The target is the copper-binding lipoprotein NosL from Alphaproteobacteria.

Target sequence: MKIRSVVAVAALLAILSGCQEDDTAAAPAPYSLTEEAMGRYCGMNVLEHPGPKGQIILKDIPEAIWFSSSRDTIAFTMLPEEPKEIAAIYVSDMSLAKTWEQPGADNWVEARKAFFVIDSQRRSGMGADEAVPFSKEADATAFSQQYGGRIVKFDAIPKDYILGTDQTGAEHSSVRVSTTKNG

Starting minibinder: HHDKKKALKLLKIRIALFFIRHLRYEMRFLYYFYKNNGKPDGNKRAERFYKRMSYIFYHIERKLLYIEYRLQQ

Folding the sequences together gives this model.
Amino acid sequence: MKIRSVVAVAALLAILSGCQEDDTAAAPAPYSLTEEAMGRYCGMNVLEHPGPKGQIILKDIPEAIWFSSSRDTIAFTMLPEEPKEIAAIYVSDMSLAKTWEQPGADNWVEARKAFFVIDSQRRSGMGADEAVPFSKEADATAFSQQYGGRIVKFDAIPKDYILGTDQTGAEHSSVRVSTTKNG
Amino acid sequence: HHDKKKALKLLKIRIALFFIRHLRYEMRFLYYFYKNNGKPDGNKRAERFYKRMSYIFYHIERKLLYIEYRLQQ
Repeated sequence: MKIRSVVAVAALLAILSGCQEDDTAAAPAPYSLTEEAMGRYCGMNVLEHPGPKGQIILKDIPEAIWFSSSRDTIAFTMLPEEPKEIAAIYVSDMSLAKTWEQPGADNWVEARKAFFVIDSQRRSGMGADEAVPFSKEADATAFSQQYGGRIVKFDAIPKDYILGTDQTGAEHSSVRVSTTKNG
Repeated sequence: HHDKKKALKLLKIRIALFFIRHLRYEMRFLYYFYKNNGKPDGNKRAERFYKRMSYIFYHIERKLLYIEYRLQQ
């Protein structure tokens, strides 16, 4: 009697511990962007702005939180007051976008799989510095060659770049090159 | 005890965030009101004005959120 009771309790605890290790065994699929999507931080229809968009799906909530930019999407993951039980983070896949103005309603890439160009000349539709996402590193490279910036993965995006308002990107792309006098 | 300064500054920022968010929502409401219900020629200036105000309050809110973030580190 005593041994069977101990085994049952241990099995229950092991199950609970296993569930805590990975709360997102399967990430939910992204929702299609609709004309009714209102941006979390911009408070406006996300389609009124050019550039990449984002969506975050919280654990056990069957709806997207919409963002008018990749920057705003990433900021949500960094701000301590925002919910932390995130099931999926999607940003517009700019490798598949036909234009900067029309990233596409279904062109999503998981943020953790994307290549981001930061410190480029491209800004968000609300005028913040952007982290431009691509599914393919070659497309990120081509973008950075044309618009400047550097490629980083999601976990390497600096918090002060996303959350701060003082950016050095434009200064780096124009001033630092001009101060090299020796060659 | 000596954390009173930090707690007071956090309270001030959160009060400012509360008012800025409400003002941004009012600017958004007025923007869409004039966009959807205004005459094509007569209300474009009001529509543009409230769109610009929404941009300004978005950036003010960004600054306040960054200050709040730094205070909680």

All structures and outcomes here are computed predictions, so real binding may differ.

## Candidate 1: Arg24Val, Tyr31Arg, Glu68Tyr, Arg70Trp

With Arg24Val, Tyr31Arg, Glu68Tyr and Arg70Trp, the binder ranks far worse than the starting design, which is the reference until something beats it. In the reference, binder Arg24 hydrogen bonds to the backbone of target Tyr41, while binder Tyr31 rests against target Met44 and hydrogen bonds to target Glu48. The mutant cannot be placed reliably on NosL, and the blame cannot be divided among the four changes.

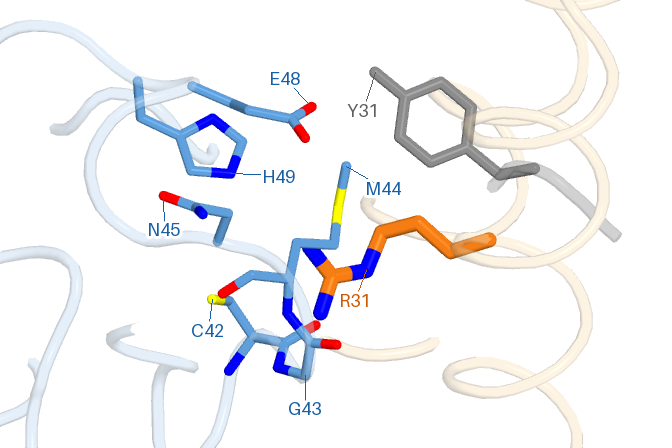
Tyr31Arg overlaid on the reference pose, with the old side chain gray, the new one orange and target residues, including Met44 and Glu48, blue. Dashes in these pictures mark polar contacts in a single prediction; only those that persist from model to model count as bonds in the text.

## Candidate 2: Leu65Ser

Leu65Ser alone makes predicted binding much weaker. The binder's leucine makes a hydrophobic contact with target Leu79, which a small, polar serine probably cannot replace. No dependable binding mode emerges.

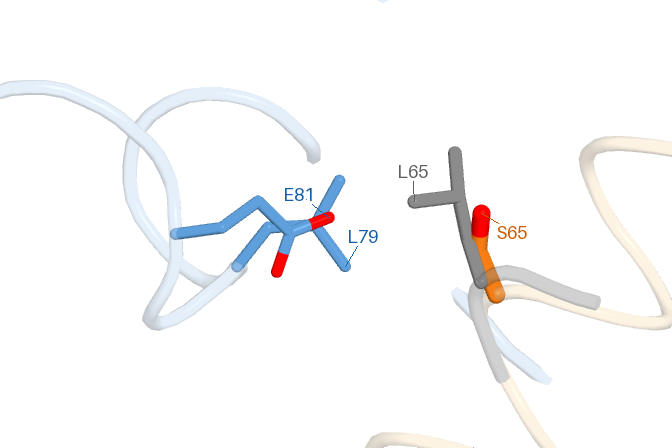
Leu65Ser with target Leu79 and Glu81.

## Candidate 3: Tyr32Thr, Lys35Asn, His59Tyr, Leu65Trp

Combining Tyr32Thr, Lys35Asn, His59Tyr and Leu65Trp gives a much poorer predicted binder. Target Glu48 normally takes a hydrogen bond from binder Tyr32 and a salt bridge from binder Lys35, and the shorter, neutral replacements may not reach it. However, the sensitive Leu65 of the binder changes too, and the new complex is too uncertain to interpret.

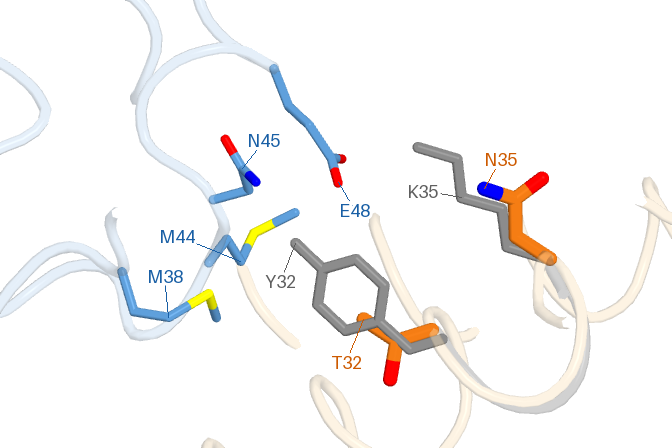
Tyr32Thr and Lys35Asn overlaid on the reference pose, with target Met38, Asn45 and Glu48.

## Candidate 4: Arg21Val, Tyr32Gln, His59Tyr, Arg70Tyr

Together, Arg21Val, Tyr32Gln, His59Tyr and Arg70Tyr are predicted to be very damaging. Valine cannot reproduce the salt bridge from binder Arg21 to target Glu81, and glutamine lacks the ring that binder Tyr32 lays against target Met38. Either loss could matter, but there is no trustworthy pose to check.

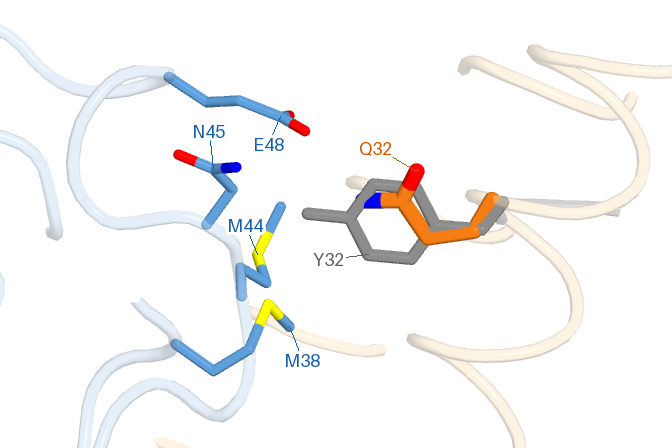
Tyr32Gln overlaid on the reference pose, with target Met38, Met44 and Glu48.

## Candidate 5: Leu65Phe

Leu65Phe ranks far worse than the reference. Phenylalanine keeps the partner of target Leu79 hydrophobic, yet the binder no longer docks convincingly. Since serine also fails, the likely requirement is a side chain with leucine's size and shape.

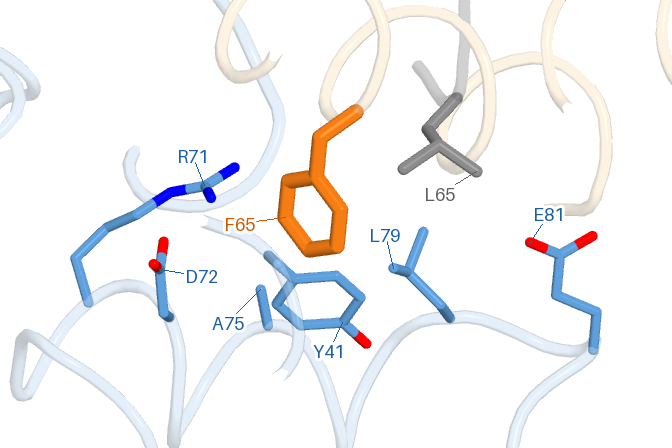
Leu65Phe overlaid on the reference pose, with target Ala75, Leu79 and Glu81.

## Candidate 6: Lys51Tyr

Lys51Tyr is predicted to be tolerated, ranking about level, so the reference stays. The tyrosine keeps the lysine's contact with target Met44 and adds target His49, while binder Tyr55 loses its hydrogen bond and packing with that histidine. The gain and loss may simply cancel.

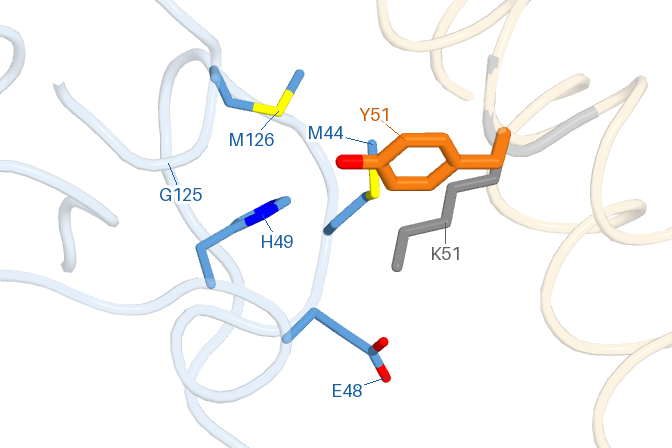
Lys51Tyr with target Met44 and His49.

## Candidate 7: Tyr58Lys

Predicted binding is much weaker with Tyr58Lys. Binder Tyr58 nestles among target Tyr41, Cys42, Asp72 and Met126, and hydrogen bonds to the aspartate. Lysine could in principle pair with that acid, but the mutant has no well-defined placement, suggesting that a flexible, charged chain cannot stand in for the ring.

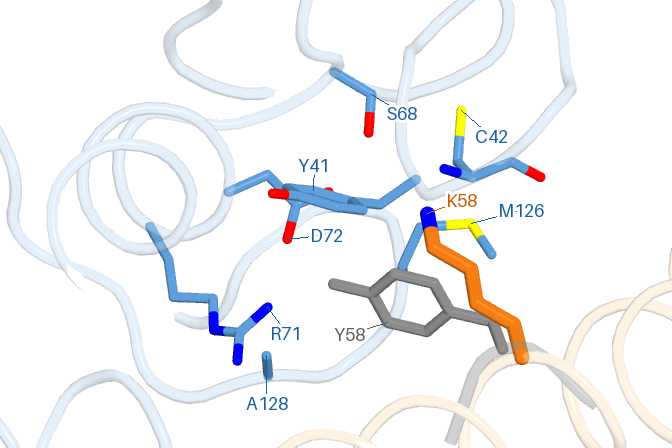
Tyr58Lys overlaid on the reference pose, with target Tyr41, Cys42, Asp72 and Met126.

## Candidate 8: Gln72Glu

Gln72Glu yields a much poorer predicted binder. The glutamine only grazes target Pro80, whereas the glutamate packs against it, and elsewhere binder Tyr31 loses its packing with target Glu48. These small shifts do not explain so large a drop, though repulsion from nearby target Glu81 is a possibility.

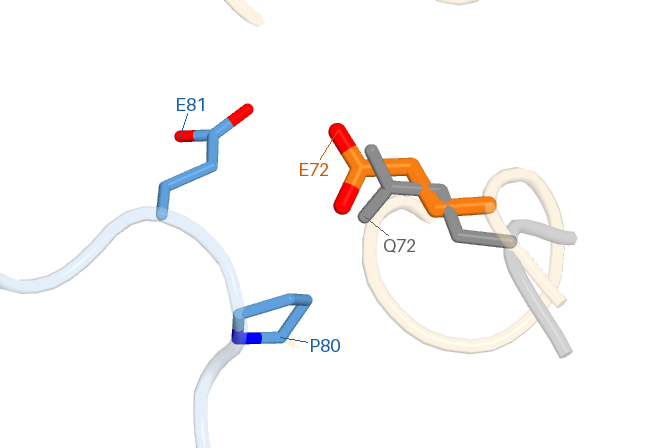
Gln72Glu with target Pro80 and Glu81.

## Candidate 9: Tyr58Phe, His59Trp, Leu65Ile, Glu68Asn

The set Tyr58Phe, His59Trp, Leu65Ile and Glu68Asn ranks far worse. Phenylalanine lacks the hydroxyl that bonds to target Asp72, tryptophan is bulkier than the histidine lying against target Gly127, and isoleucine reshapes the partner of target Leu79. Any of these could contribute, and the resulting pose is too doubtful to tell them apart.

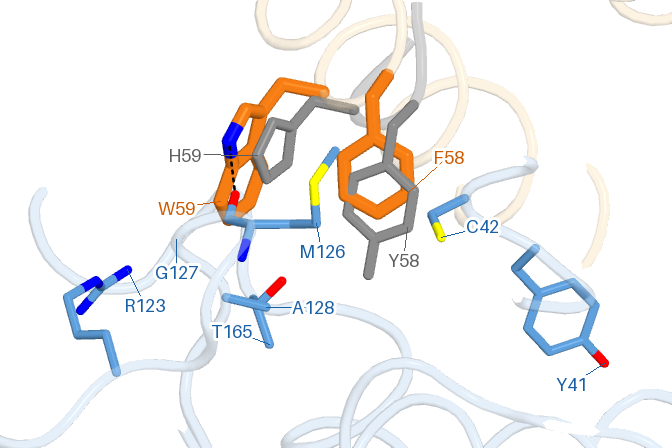
Tyr58Phe and His59Trp with target Tyr41, Cys42, Met126 and Gly127.

## Candidate 10: Ser54Leu

Ser54Leu makes predicted binding much stronger, and this candidate becomes the reference. The serine hardly reaches target Met44 and Met126, while leucine packs directly against Met44. It plausibly fills an underused space beside a nonpolar side chain, and it also favors a helix more than serine does. The gain comes even though binder Tyr55 loses its hydrogen bond to target His49.

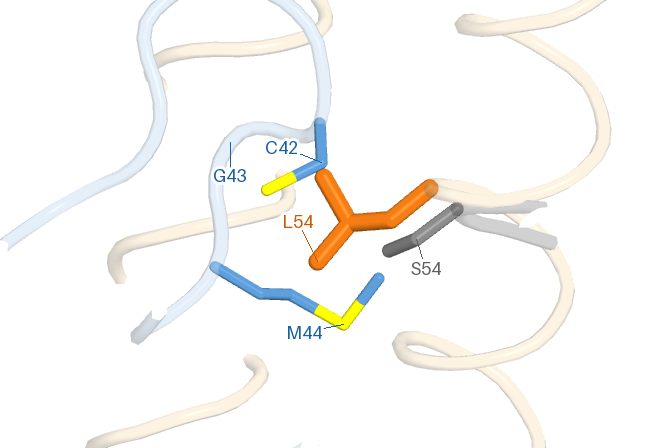
Ser54Leu with target Cys42, Gly43 and Met44.

## Candidate 11: Arg24Met, Tyr58Leu, Glu68Lys, Tyr69Val

On the new reference, Arg24Met, Tyr58Leu, Glu68Lys and Tyr69Val are predicted to be highly damaging. The binder adopts a different pose, with its residue 58 leaving the site around target Asp72 for target Glu81, and its residue 69 leaving target Lys159 and Leu163. Binder Lys68 does form a salt bridge with target Glu63, but that evidently does not compensate.

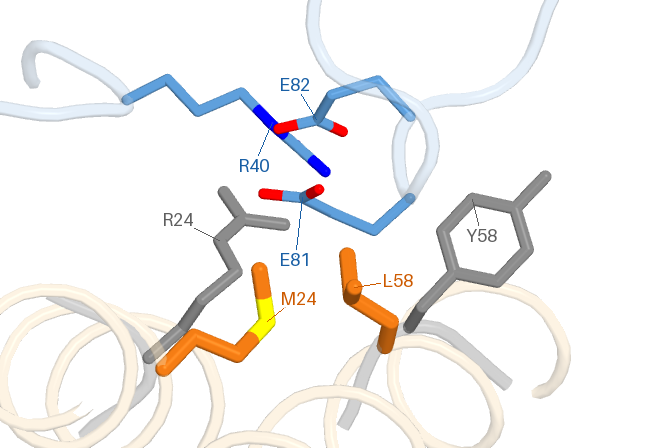
Tyr58Leu and Arg24Met with target Arg40, Glu81 and Glu82, the old binder overlaid on the new pose.

## Candidate 12: Arg21Asn, Tyr58Val, His59Met, Glu68His

A much poorer predicted binder results from Arg21Asn, Tyr58Val, His59Met and Glu68His. The pose again changes: binder residues 21 and 59 lose steady contact, and its Val58 lands on target Glu81. Both rearranged candidates replace binder Tyr58, which fits an anchoring role for the ring, although neither isolates it.

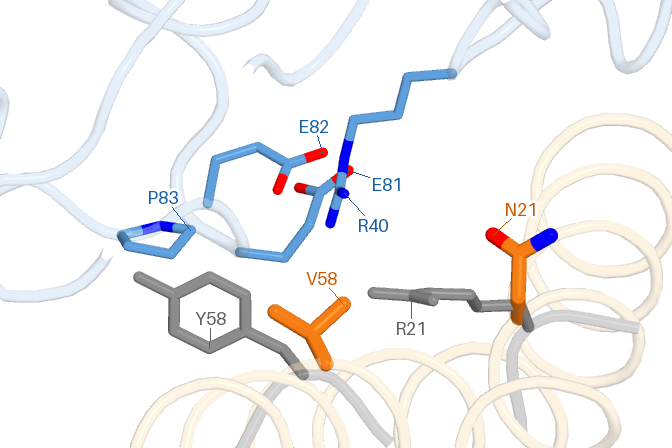
Tyr58Val and Arg21Asn with target Arg40, Glu81 and Pro83, the old binder overlaid on the new pose.

## Candidate 13: Arg24Thr, Tyr55Ile, His59Val, Lys63Tyr

Predicted binding is far weaker after Arg24Thr, Tyr55Ile, His59Val and Lys63Tyr. In the reference, binder Arg24, Tyr55 and His59 hydrogen bond to the target backbone at Tyr41, Gly125 and Met126, respectively. None of the replacements keeps its bond. Binder Ile55 also retains target Met126 but loses Met44, and binder Tyr63 only brushes target Thr165, so the grip on the target's loops appears generally looser.

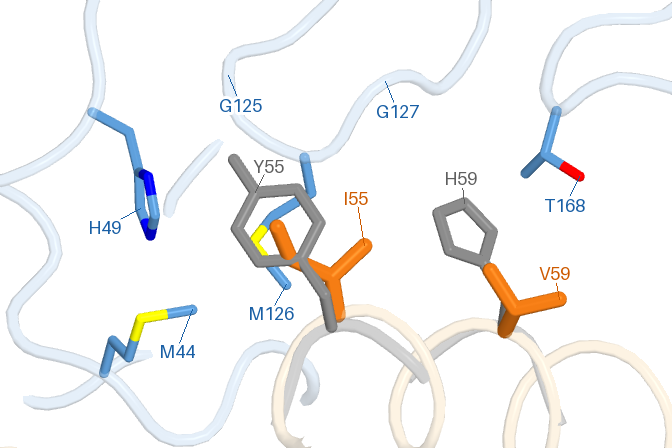
Tyr55Ile and His59Val with target Met44, Gly125, Met126 and Thr168.

## Candidate 14: Arg24Met

By itself, Arg24Met ranks about the same as the reference and is not kept. Methionine gives up the backbone hydrogen bond to target Tyr41 and only skims that residue and its neighbor Cys42. The bond thus seems dispensable, and the drop in candidate 11 probably depends on its other mutations.

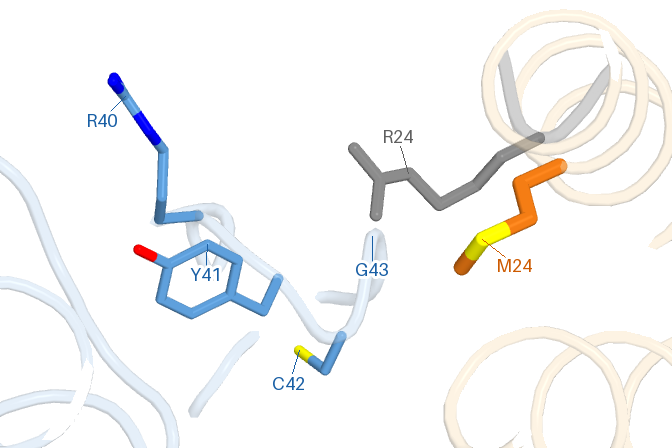
Arg24Met with target Tyr41 and Cys42.

## Candidate 15: Arg28Ser, Arg62Phe, Glu68Arg, Arg70Lys

Jointly, Arg28Ser, Arg62Phe, Glu68Arg and Arg70Lys are predicted to be advantageous, and all four join Ser54Leu in the reference. Two like-charge pairings disappear. Where binder Arg62 sits close to target Arg71, phenylalanine instead packs against target Tyr41, Arg71 and Ala75, at the cost of a backbone hydrogen bond to target Gly164. Where binder Glu68 faces target Glu81, arginine forms a salt bridge and leans on target Pro80.

Binder Lys70 adds a salt bridge to target Asp160, where the arginine has no steady partner. Binder Ser28 gives up target Met38 but hydrogen bonds to the backbone of target Gly43. Better charge matching is a reasonable explanation, but no single mutation can take the credit.

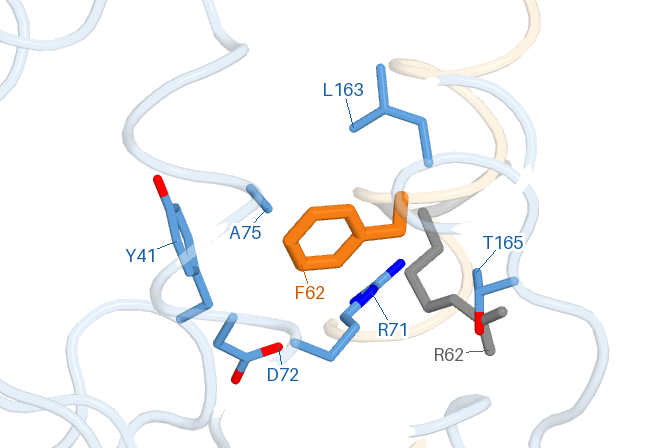
Arg62Phe with target Tyr41, Arg71 and Ala75, the old binder overlaid on the new pose.

## Candidate 16: Tyr55Phe

Tyr55Phe leaves predicted binding essentially unchanged, so the reference keeps tyrosine. Phenylalanine loses the hydrogen bond to the backbone of target Gly125, but still packs against target Met44 and Met126 and picks up His49. The hydroxyl seems optional as long as the ring remains.

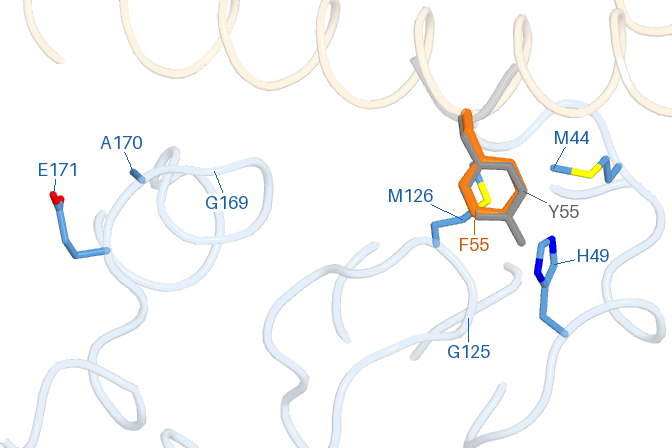
Tyr55Phe with target Met44, His49, Gly125 and Met126.

## The best design and what NosL wants

Candidate 15 is the best overall and ranks far better than the start, carrying Arg28Ser, Ser54Leu, Arg62Phe, Glu68Arg and Arg70Lys.

Final sequence: HHDKKKALKLLKIRIALFFIRHLRYEMSFLYYFYKNNGKPDGNKRAERFYKRMLYIFYHIEFKLLYIRYKLQQ

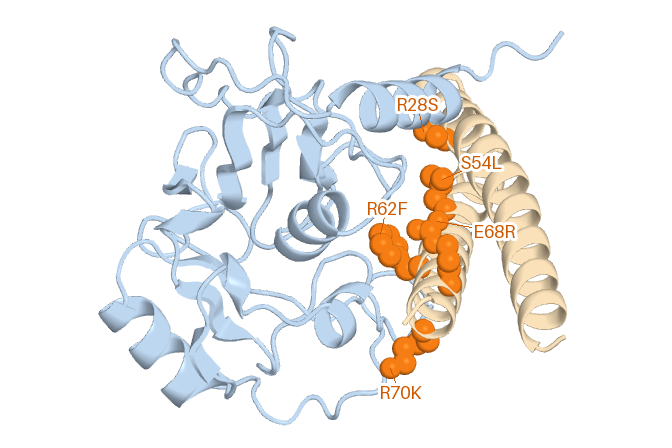
The final complex, with the target pale blue, the binder pale orange and side chains that differ from the start as orange spheres.

The predictions favor a closely fitted nonpolar and aromatic face on the binder's second helix. The clearest evidence is for leucine at 54 against target Met44, tyrosine at 58 among target Tyr41, Asp72 and Met126, and leucine at 65 against target Leu79. Either tyrosine or phenylalanine serves at 55, and the binder's Tyr66 and Tyr69 extend this face to target Leu163.

Around that core, the favored design meets the target's acids with bases: binder Arg21 and Arg68 at target Glu81, binder Lys70 at target Asp160, and binder Lys35, supported by Tyr31 and Tyr32, at target Glu48. A neutral ring at binder position 62 sits beside target Arg71. These positions are only changed in groups, so their individual worth is less certain.

Binder positions 24 and 51 allow some freedom, accepting methionine and tyrosine, respectively. The predictions argue against replacing the binder's Tyr58, shrinking or enlarging its Leu65, or putting glutamate at its position 72.